# Designing a minibinder against dCMP deaminase

The target is dCMP deaminase, an enzyme that converts dCMP to dUMP on the way to thymidine nucleotides. The site lies near the end of the chain shown, where a glutamate-rich helix runs between a tryptophan-bearing loop and a strand.

Target sequence: MNILDKWDERYLSLAKEVSTWSKDPSTQVGAITVGRKKEVLSQGFNGFPRGIHDTDERYNHRETKYQFVVHAEMNAIYNATYSGTSLDGATLYVYGLPICSECAKGIIQVGIKRVVIEKSKELDNWNQSVELSQEMFIEAGVELVIKD

Starting binder: MKKTEKEKIEELLELLKKQIDKADGEFREKLKRAYELVKKYKGNMGQLKNFFRYLLENSKDENKEEIKKSVEKILQ

Every structure and change in binding described here is a model's prediction, plausible perhaps, but never measured.

The binder has 76 residues and faces the target with helices 2 and 3 and the loop between them. Residues numbered above 76 therefore belong to the target. Each mutant is made from the baseline, meaning the best design so far, and is compared with it.

## The end of helix 3, near Glu131 and Trp126

The first mutant has lysine in place of Leu55, a binder residue that only grazes the target's Glu131. Computed binding goes down, and the model cannot place the binder reliably. Lysine might seem a natural partner for glutamate, but the leucine may matter more as a nonpolar support for its own helix.

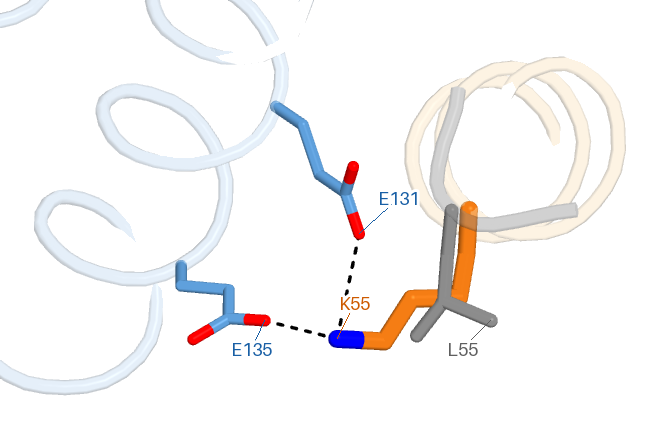
Lysine in place of Leu55 near Glu131 and Glu135, with the old side chain gray, the new one orange and target residues blue. The close-ups each come from a single predicted structure, whose polar contacts are dashed; the text goes by what most predictions agree on, which may be fewer bonds.

Next comes alanine in place of Asn58. This asparagine rests against the target's Trp126 and Asn127, and hydrogen bonds to the Asn127 backbone and to Glu131. Computed binding goes down sharply, with no dependable binding arrangement. Alanine has no amide to make those bonds, which probably anchor this end of the helix.

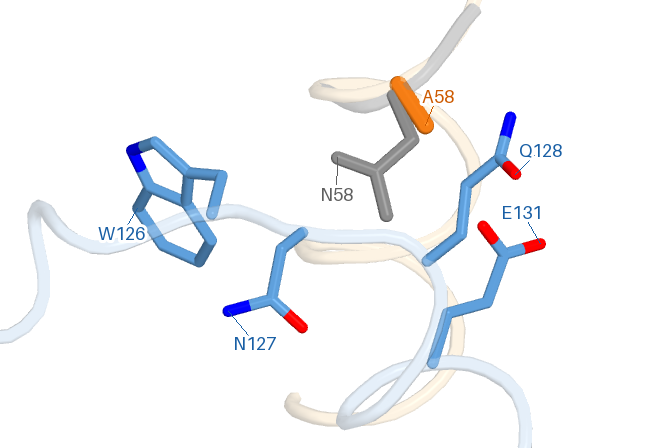
Alanine in place of Asn58, overlaid on the earlier design's pose, with the target's Trp126, Asn127, Gln128 and Glu131.

The neighboring position receives asparagine in place of Glu57, which lies against the target's Trp126. Here computed binding goes up by a large margin, and the mutant becomes the baseline. Asn57 keeps the tryptophan contact, while the binder's Asn50 gains a hydrogen bond to Gln134. Removing a negative charge near an acidic surface is a plausible reason for the gain.

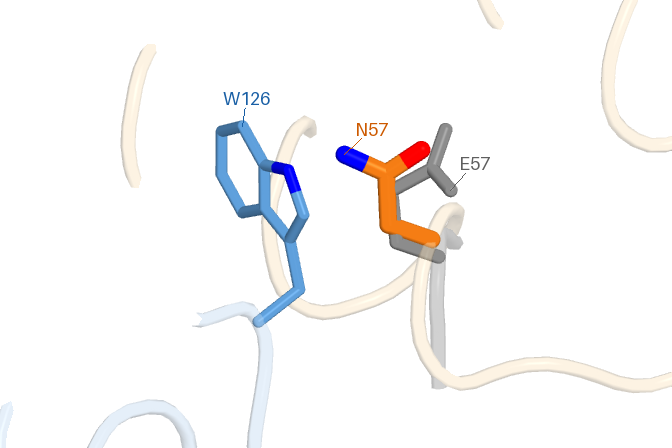
Asparagine in place of Glu57 beside the target's Trp126.

## The connecting loop and the face of helix 3

Two mutations arrive together: histidine in place of Asn44, which hydrogen bonds to the target's Glu143, and tyrosine in place of Asn57, which touches Trp126. Computed binding goes down steeply, and the binder's position becomes uncertain. Both rings are bulkier than the amides they replace and could crowd the edges of the site, but either might be responsible.

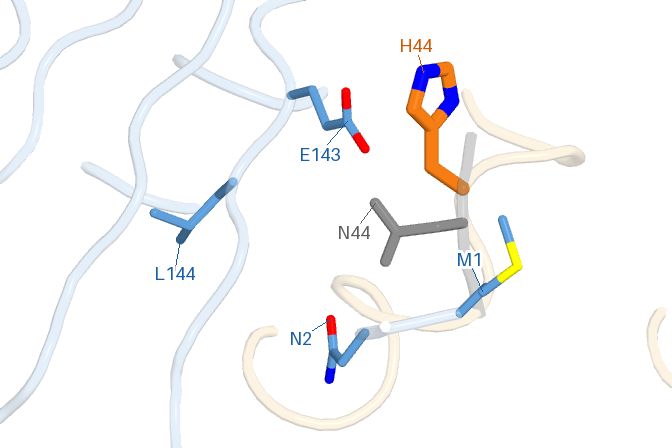
Histidine in place of Asn44, overlaid on the earlier design's pose, with the target's Met1, Asn2, Glu143 and Leu144.

Another mutant puts tryptophan in place of Arg53, which also leans on the target's Trp126. The result is a large drop in computed binding. Trp53 finds no lasting contact with the target. Elsewhere the binder's Lys40 gains a salt bridge to Glu139, but Tyr41 leaves Ile138 and Asn50 loses its bond to Gln134. A long, flexible, positive side chain seems to suit this spot better than a rigid ring.

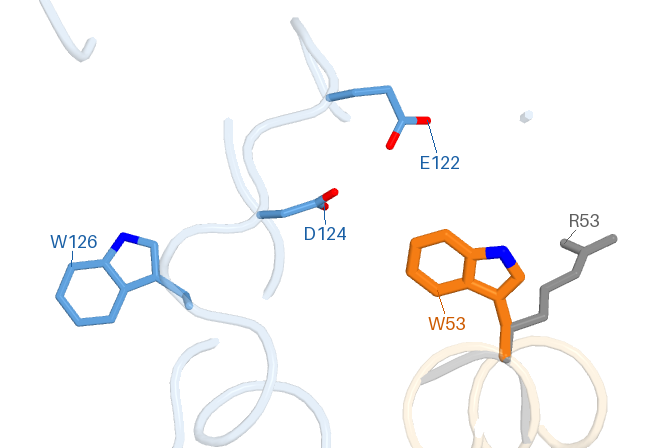
Tryptophan in place of Arg53, with the target's Glu122, Asp124 and Trp126.

In the middle of the interface comes methionine in place of Phe51. The phenylalanine covers the target's Gln134, Glu135 and Ile138, and has a backbone hydrogen bond with Gln134. Computed binding goes a long way down. Methionine reaches the same residues, though the hydrogen bond is gone. Its flexible chain probably fits the target helix less snugly than a flat ring, so the same neighbors need not mean the same fit.

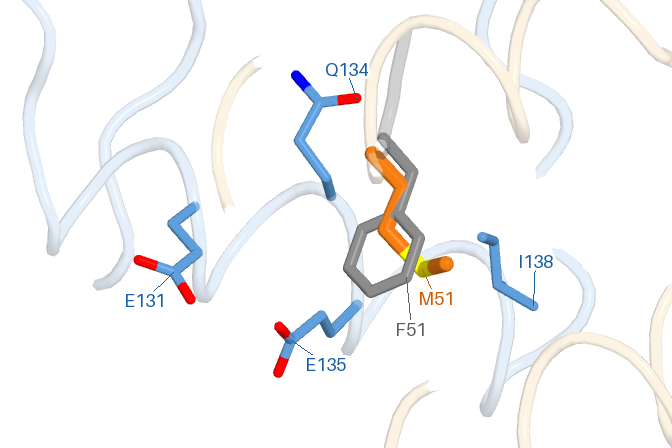
Methionine in place of Phe51, facing the target's Glu131, Gln134, Glu135 and Ile138.

The following mutant combines aspartate in place of Asn50 with threonine in place of Tyr54. Asn50 touches the target's Ile146 and bonds to Gln134, while Tyr54 spreads over Trp126, Val130, Glu131 and Gln134. Computed binding goes up, and both mutations enter the baseline. Asp50 stays against Ile146 without the hydrogen bond. Thr54 keeps the tyrosine's neighbors and now bonds to Gln134 itself. A compact hydroxyl-bearing residue may let the helices sit closer, although the credit cannot be divided between the mutations.

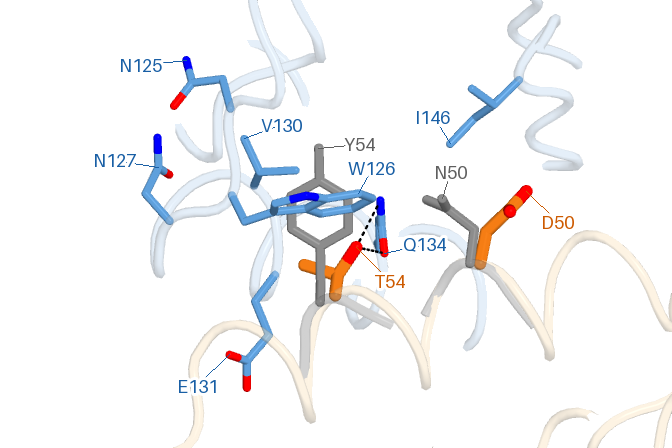
Threonine in place of Tyr54 and aspartate in place of Asn50, with target residues including Trp126, Val130, Glu131, Gln134 and Ile146.

## Helices 2 and 3 along the target helix

Helix 2 receives lysine in place of Leu37, which nestles against the target's Glu135, Ile138 and Glu139. Computed binding goes down markedly, and the model settles on no trustworthy complex. Despite the flanking glutamates, this position probably needs a nonpolar group to cover Ile138, and burying a charge there would be costly.

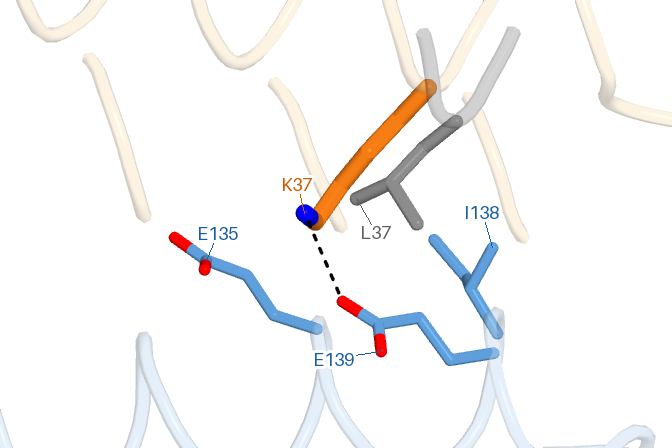
Lysine in place of Leu37, with the target's Glu135, Ile138 and Glu139.

Back on helix 3, glutamate in place of Leu55 is paired with glycine in place of Asn58. In this baseline Leu55 rests on the target's Glu131, and Asn58 still holds Trp126, Asn127 and Glu131. Again computed binding goes far down, leaving the docking uncertain. Glycine removes the amide and tends to loosen helices, while glutamate puts like charges together. The effects cannot be separated, but they agree with the single mutants at both positions.

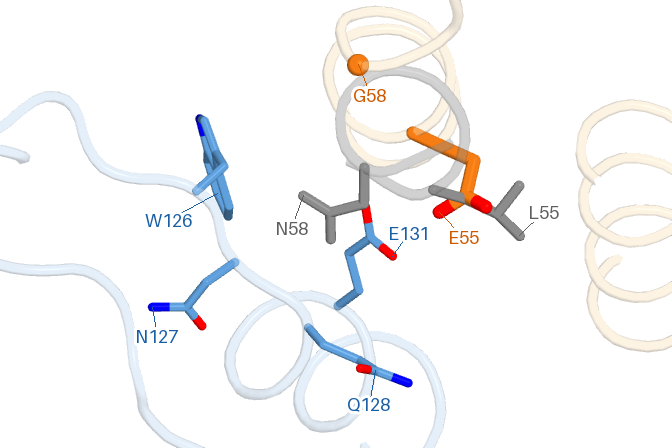
Glycine in place of Asn58 and glutamate in place of Leu55, with the target's Trp126, Asn127, Gln128 and Glu131.

Then comes isoleucine in place of Val38, a helix 2 residue with no persistent target contact. Computed binding is essentially unchanged, so the baseline stays. Isoleucine makes no lasting contact either, and the binder apparently has room for the extra carbon.

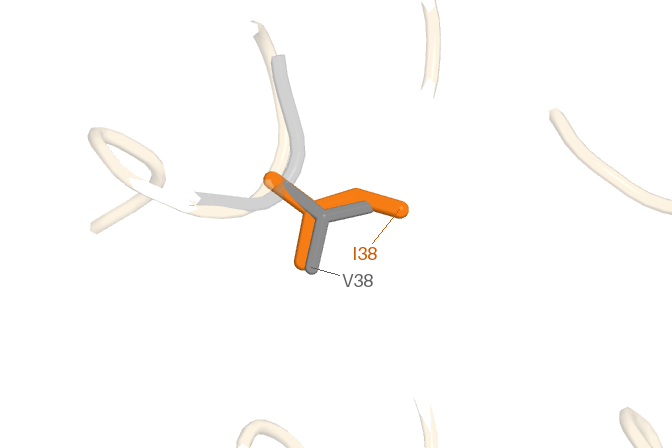
Isoleucine in place of Val38, with no target residue near enough to draw.

Earlier in that helix, the next mutant has leucine in place of Phe27, which likewise has no regular partner on the target. This time computed binding goes up, and Leu27 is carried forward. The leucine stays off the target, but the binder's Lys30 gains a hydrogen bond to Gln128 and now lies against Glu131, its salt bridge partner. The effect is presumably indirect, with the smaller side chain letting helix 2 settle differently.

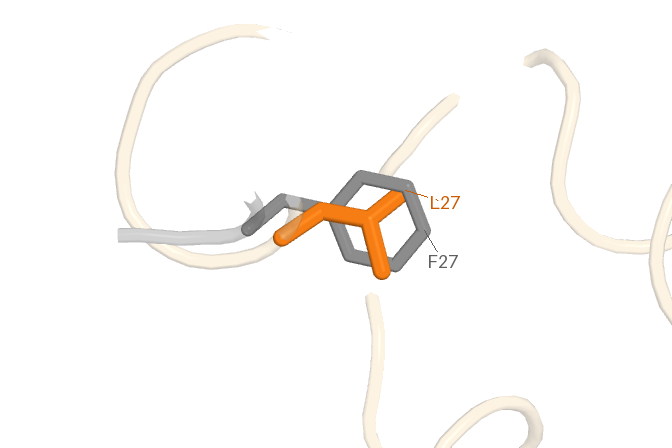
Leucine in place of Phe27, with no target residue within drawing range.

## Helix 3 and the margins of the site

One mutant carries proline in place of Met45 and tyrosine in place of Lys49, neither of which holds on to the target in the baseline. Computed binding goes down. Tyr49 reaches the target's Met1 and Pro45 makes no stable contact, while the binder's Asn44 loses its bond to Glu143. Proline could distort the backbone next to Asn44, though the tyrosine may share the blame.

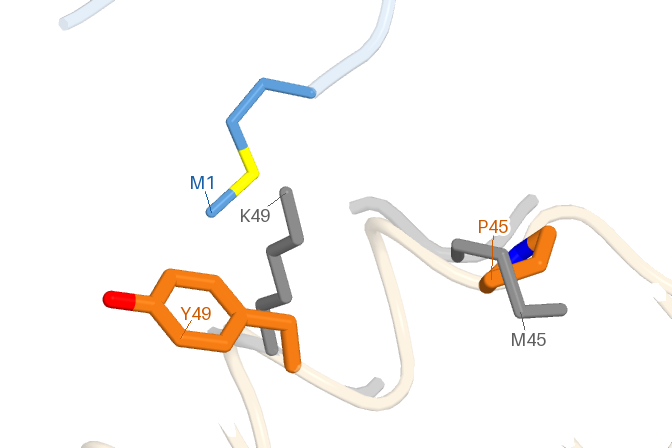
Tyrosine in place of Lys49 and proline in place of Met45, with the target's Met1.

Position 53 is revisited with lysine in place of Arg53, the binder residue lying along Trp126. Computed binding holds about level, and arginine is retained. Lysine keeps the contact, probably because it offers the long, flexible, positively charged chain that tryptophan lacks.

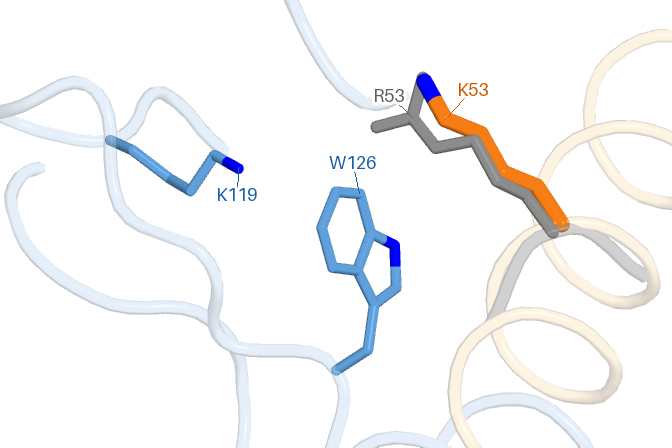
Lysine in place of Arg53, with the target's Lys119 and Trp126.

Lysine in place of Arg53 then appears with tyrosine in place of Phe51. The old residues touch, respectively, the target's Trp126 and its patch of Gln134, Glu135 and Ile138. There is no clear change in computed binding, and neither mutation is kept. Tyr51 stays on Glu135 and Ile138 and adds a hydrogen bond to Glu135, but leaves Gln134. Lys53 only brushes Trp126. The binder's Arg33 gains a salt bridge to Glu131, while Lys30 no longer lies against that residue. Since the lysine alone makes little difference, tyrosine appears to be an acceptable ring at position 51.

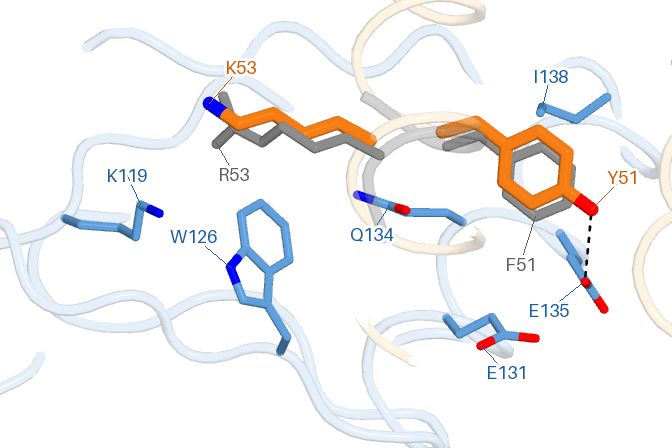
Tyrosine in place of Phe51 and lysine in place of Arg53, with target residues including Trp126, Gln134, Glu135 and Ile138.

Another pair is arginine in place of Gly46, which just skims the target's Met1, and leucine in place of Phe51, on its usual patch around Ile138. Computed binding goes down heavily. Arg46 meets Met1 and forms a salt bridge with Asp148, but Leu51 retains only Ile138. The binder's Asn44 loses Glu143, and Asn57 and Asn58 lose their contact with Trp126. Losing the ring fits the methionine result, although the large arginine could also shift the helix.

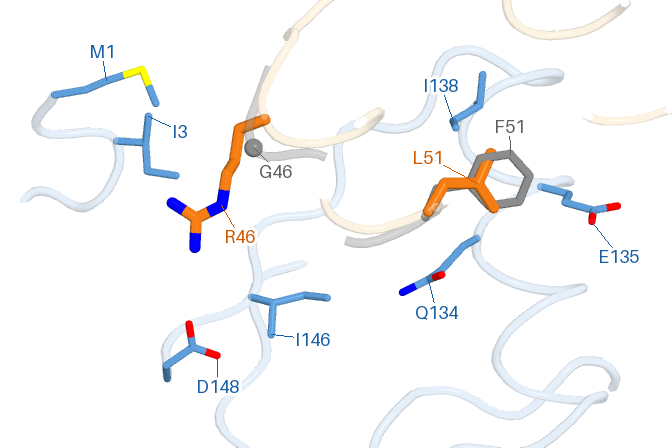
Leucine in place of Phe51 and arginine in place of Gly46, with target residues including Met1, Gln134, Glu135, Ile138 and Asp148.

In the connecting loop comes glycine in place of Lys42, which has no sustained contact with the target. Computed binding goes down. Glycine makes none either, so contacts do not explain the result. A floppier loop or the loss of a positive charge might contribute.

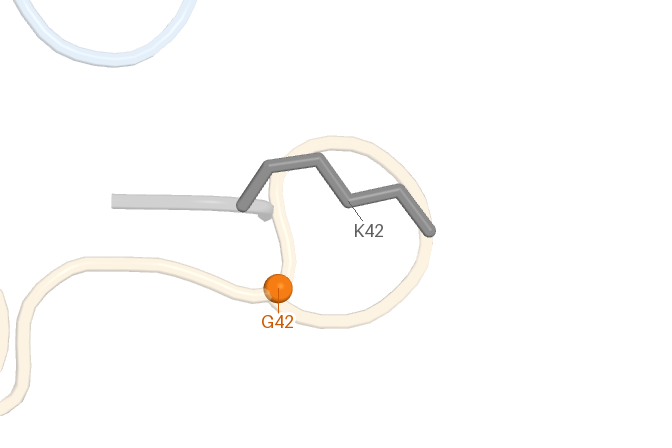
Glycine in place of Lys42, with the old binder overlaid on the new pose and no target residue close enough to draw.

A further mutant has aspartate in place of Glu26 and methionine in place of Leu48, binder residues that lightly touch Gln128 and Ile138, respectively. Computed binding goes down here too. Asp26 drifts out of contact, while Met48 sits more fully against Ile138. Aspartate's lower helix propensity or altered packing within the binder could outweigh that contact, but neither mutation is tested alone.

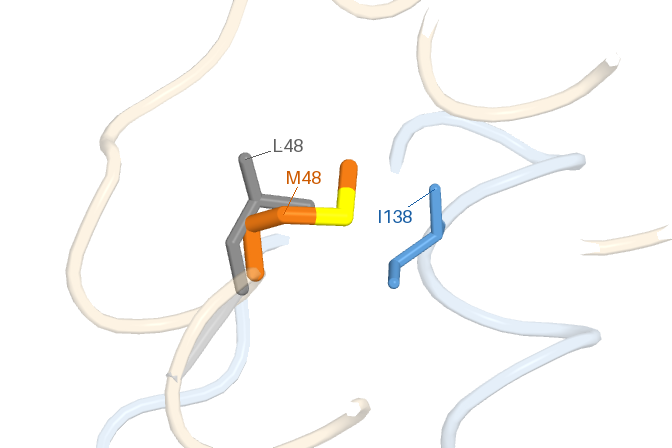
Methionine in place of Leu48, with the target's Ile138.

## The complete interface

The best design has leucine in place of Phe27, aspartate in place of Asn50, threonine in place of Tyr54 and asparagine in place of Glu57. Its computed binding is far above that of the start, and the model predicts its interface with confidence.

Final binder: MKKTEKEKIEELLELLKKQIDKADGELREKLKRAYELVKKYKGNMGQLKDFFRTLLNNSKDENKEEIKKSVEKILQ

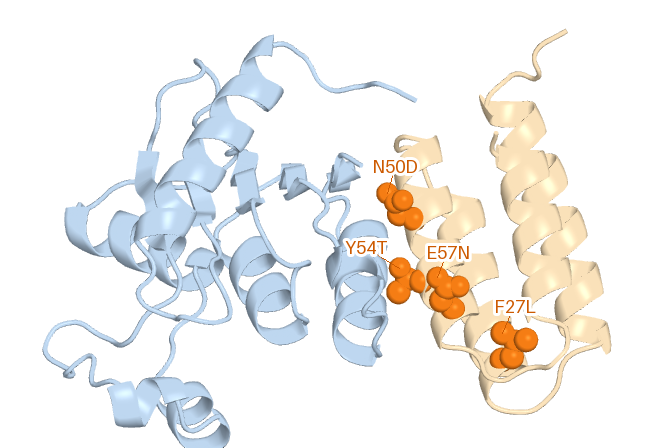
The whole final complex, with the target pale blue, the binder pale orange and the side chains that differ from the start as orange spheres.

## What this target wants from a binder

The predictions favor a nonpolar center over the target's Ile138, with leucine at binder position 37 and an aromatic ring, phenylalanine or tyrosine, at 51. Near Trp126 they favor asparagine at 57, arginine or lysine at 53, and the hydrogen-bonding amide of Asn58. Thr54, bonded to Gln134, and Asp50, against Ile146, are favored as a pair. Leucine suits position 55 and, away from the target, position 27.

Other modelled contacts complete the interface, though none of these residues is mutated alone. The binder's Lys30 and Arg33 form salt bridges with Glu131 and Glu135, Tyr41 touches Ile138, Asn44 bonds to Glu143, and Gln47 bonds to the backbone of Val142 and Leu144.

The predictions argue against charges at 37 and 55, even with glutamates nearby, and against a non-aromatic residue at 51, tryptophan at 53, glutamate at 57, removing the amide at 58 and glycine at 42. They give no support to adding contacts around the target's Met1 at the cost of those already in place.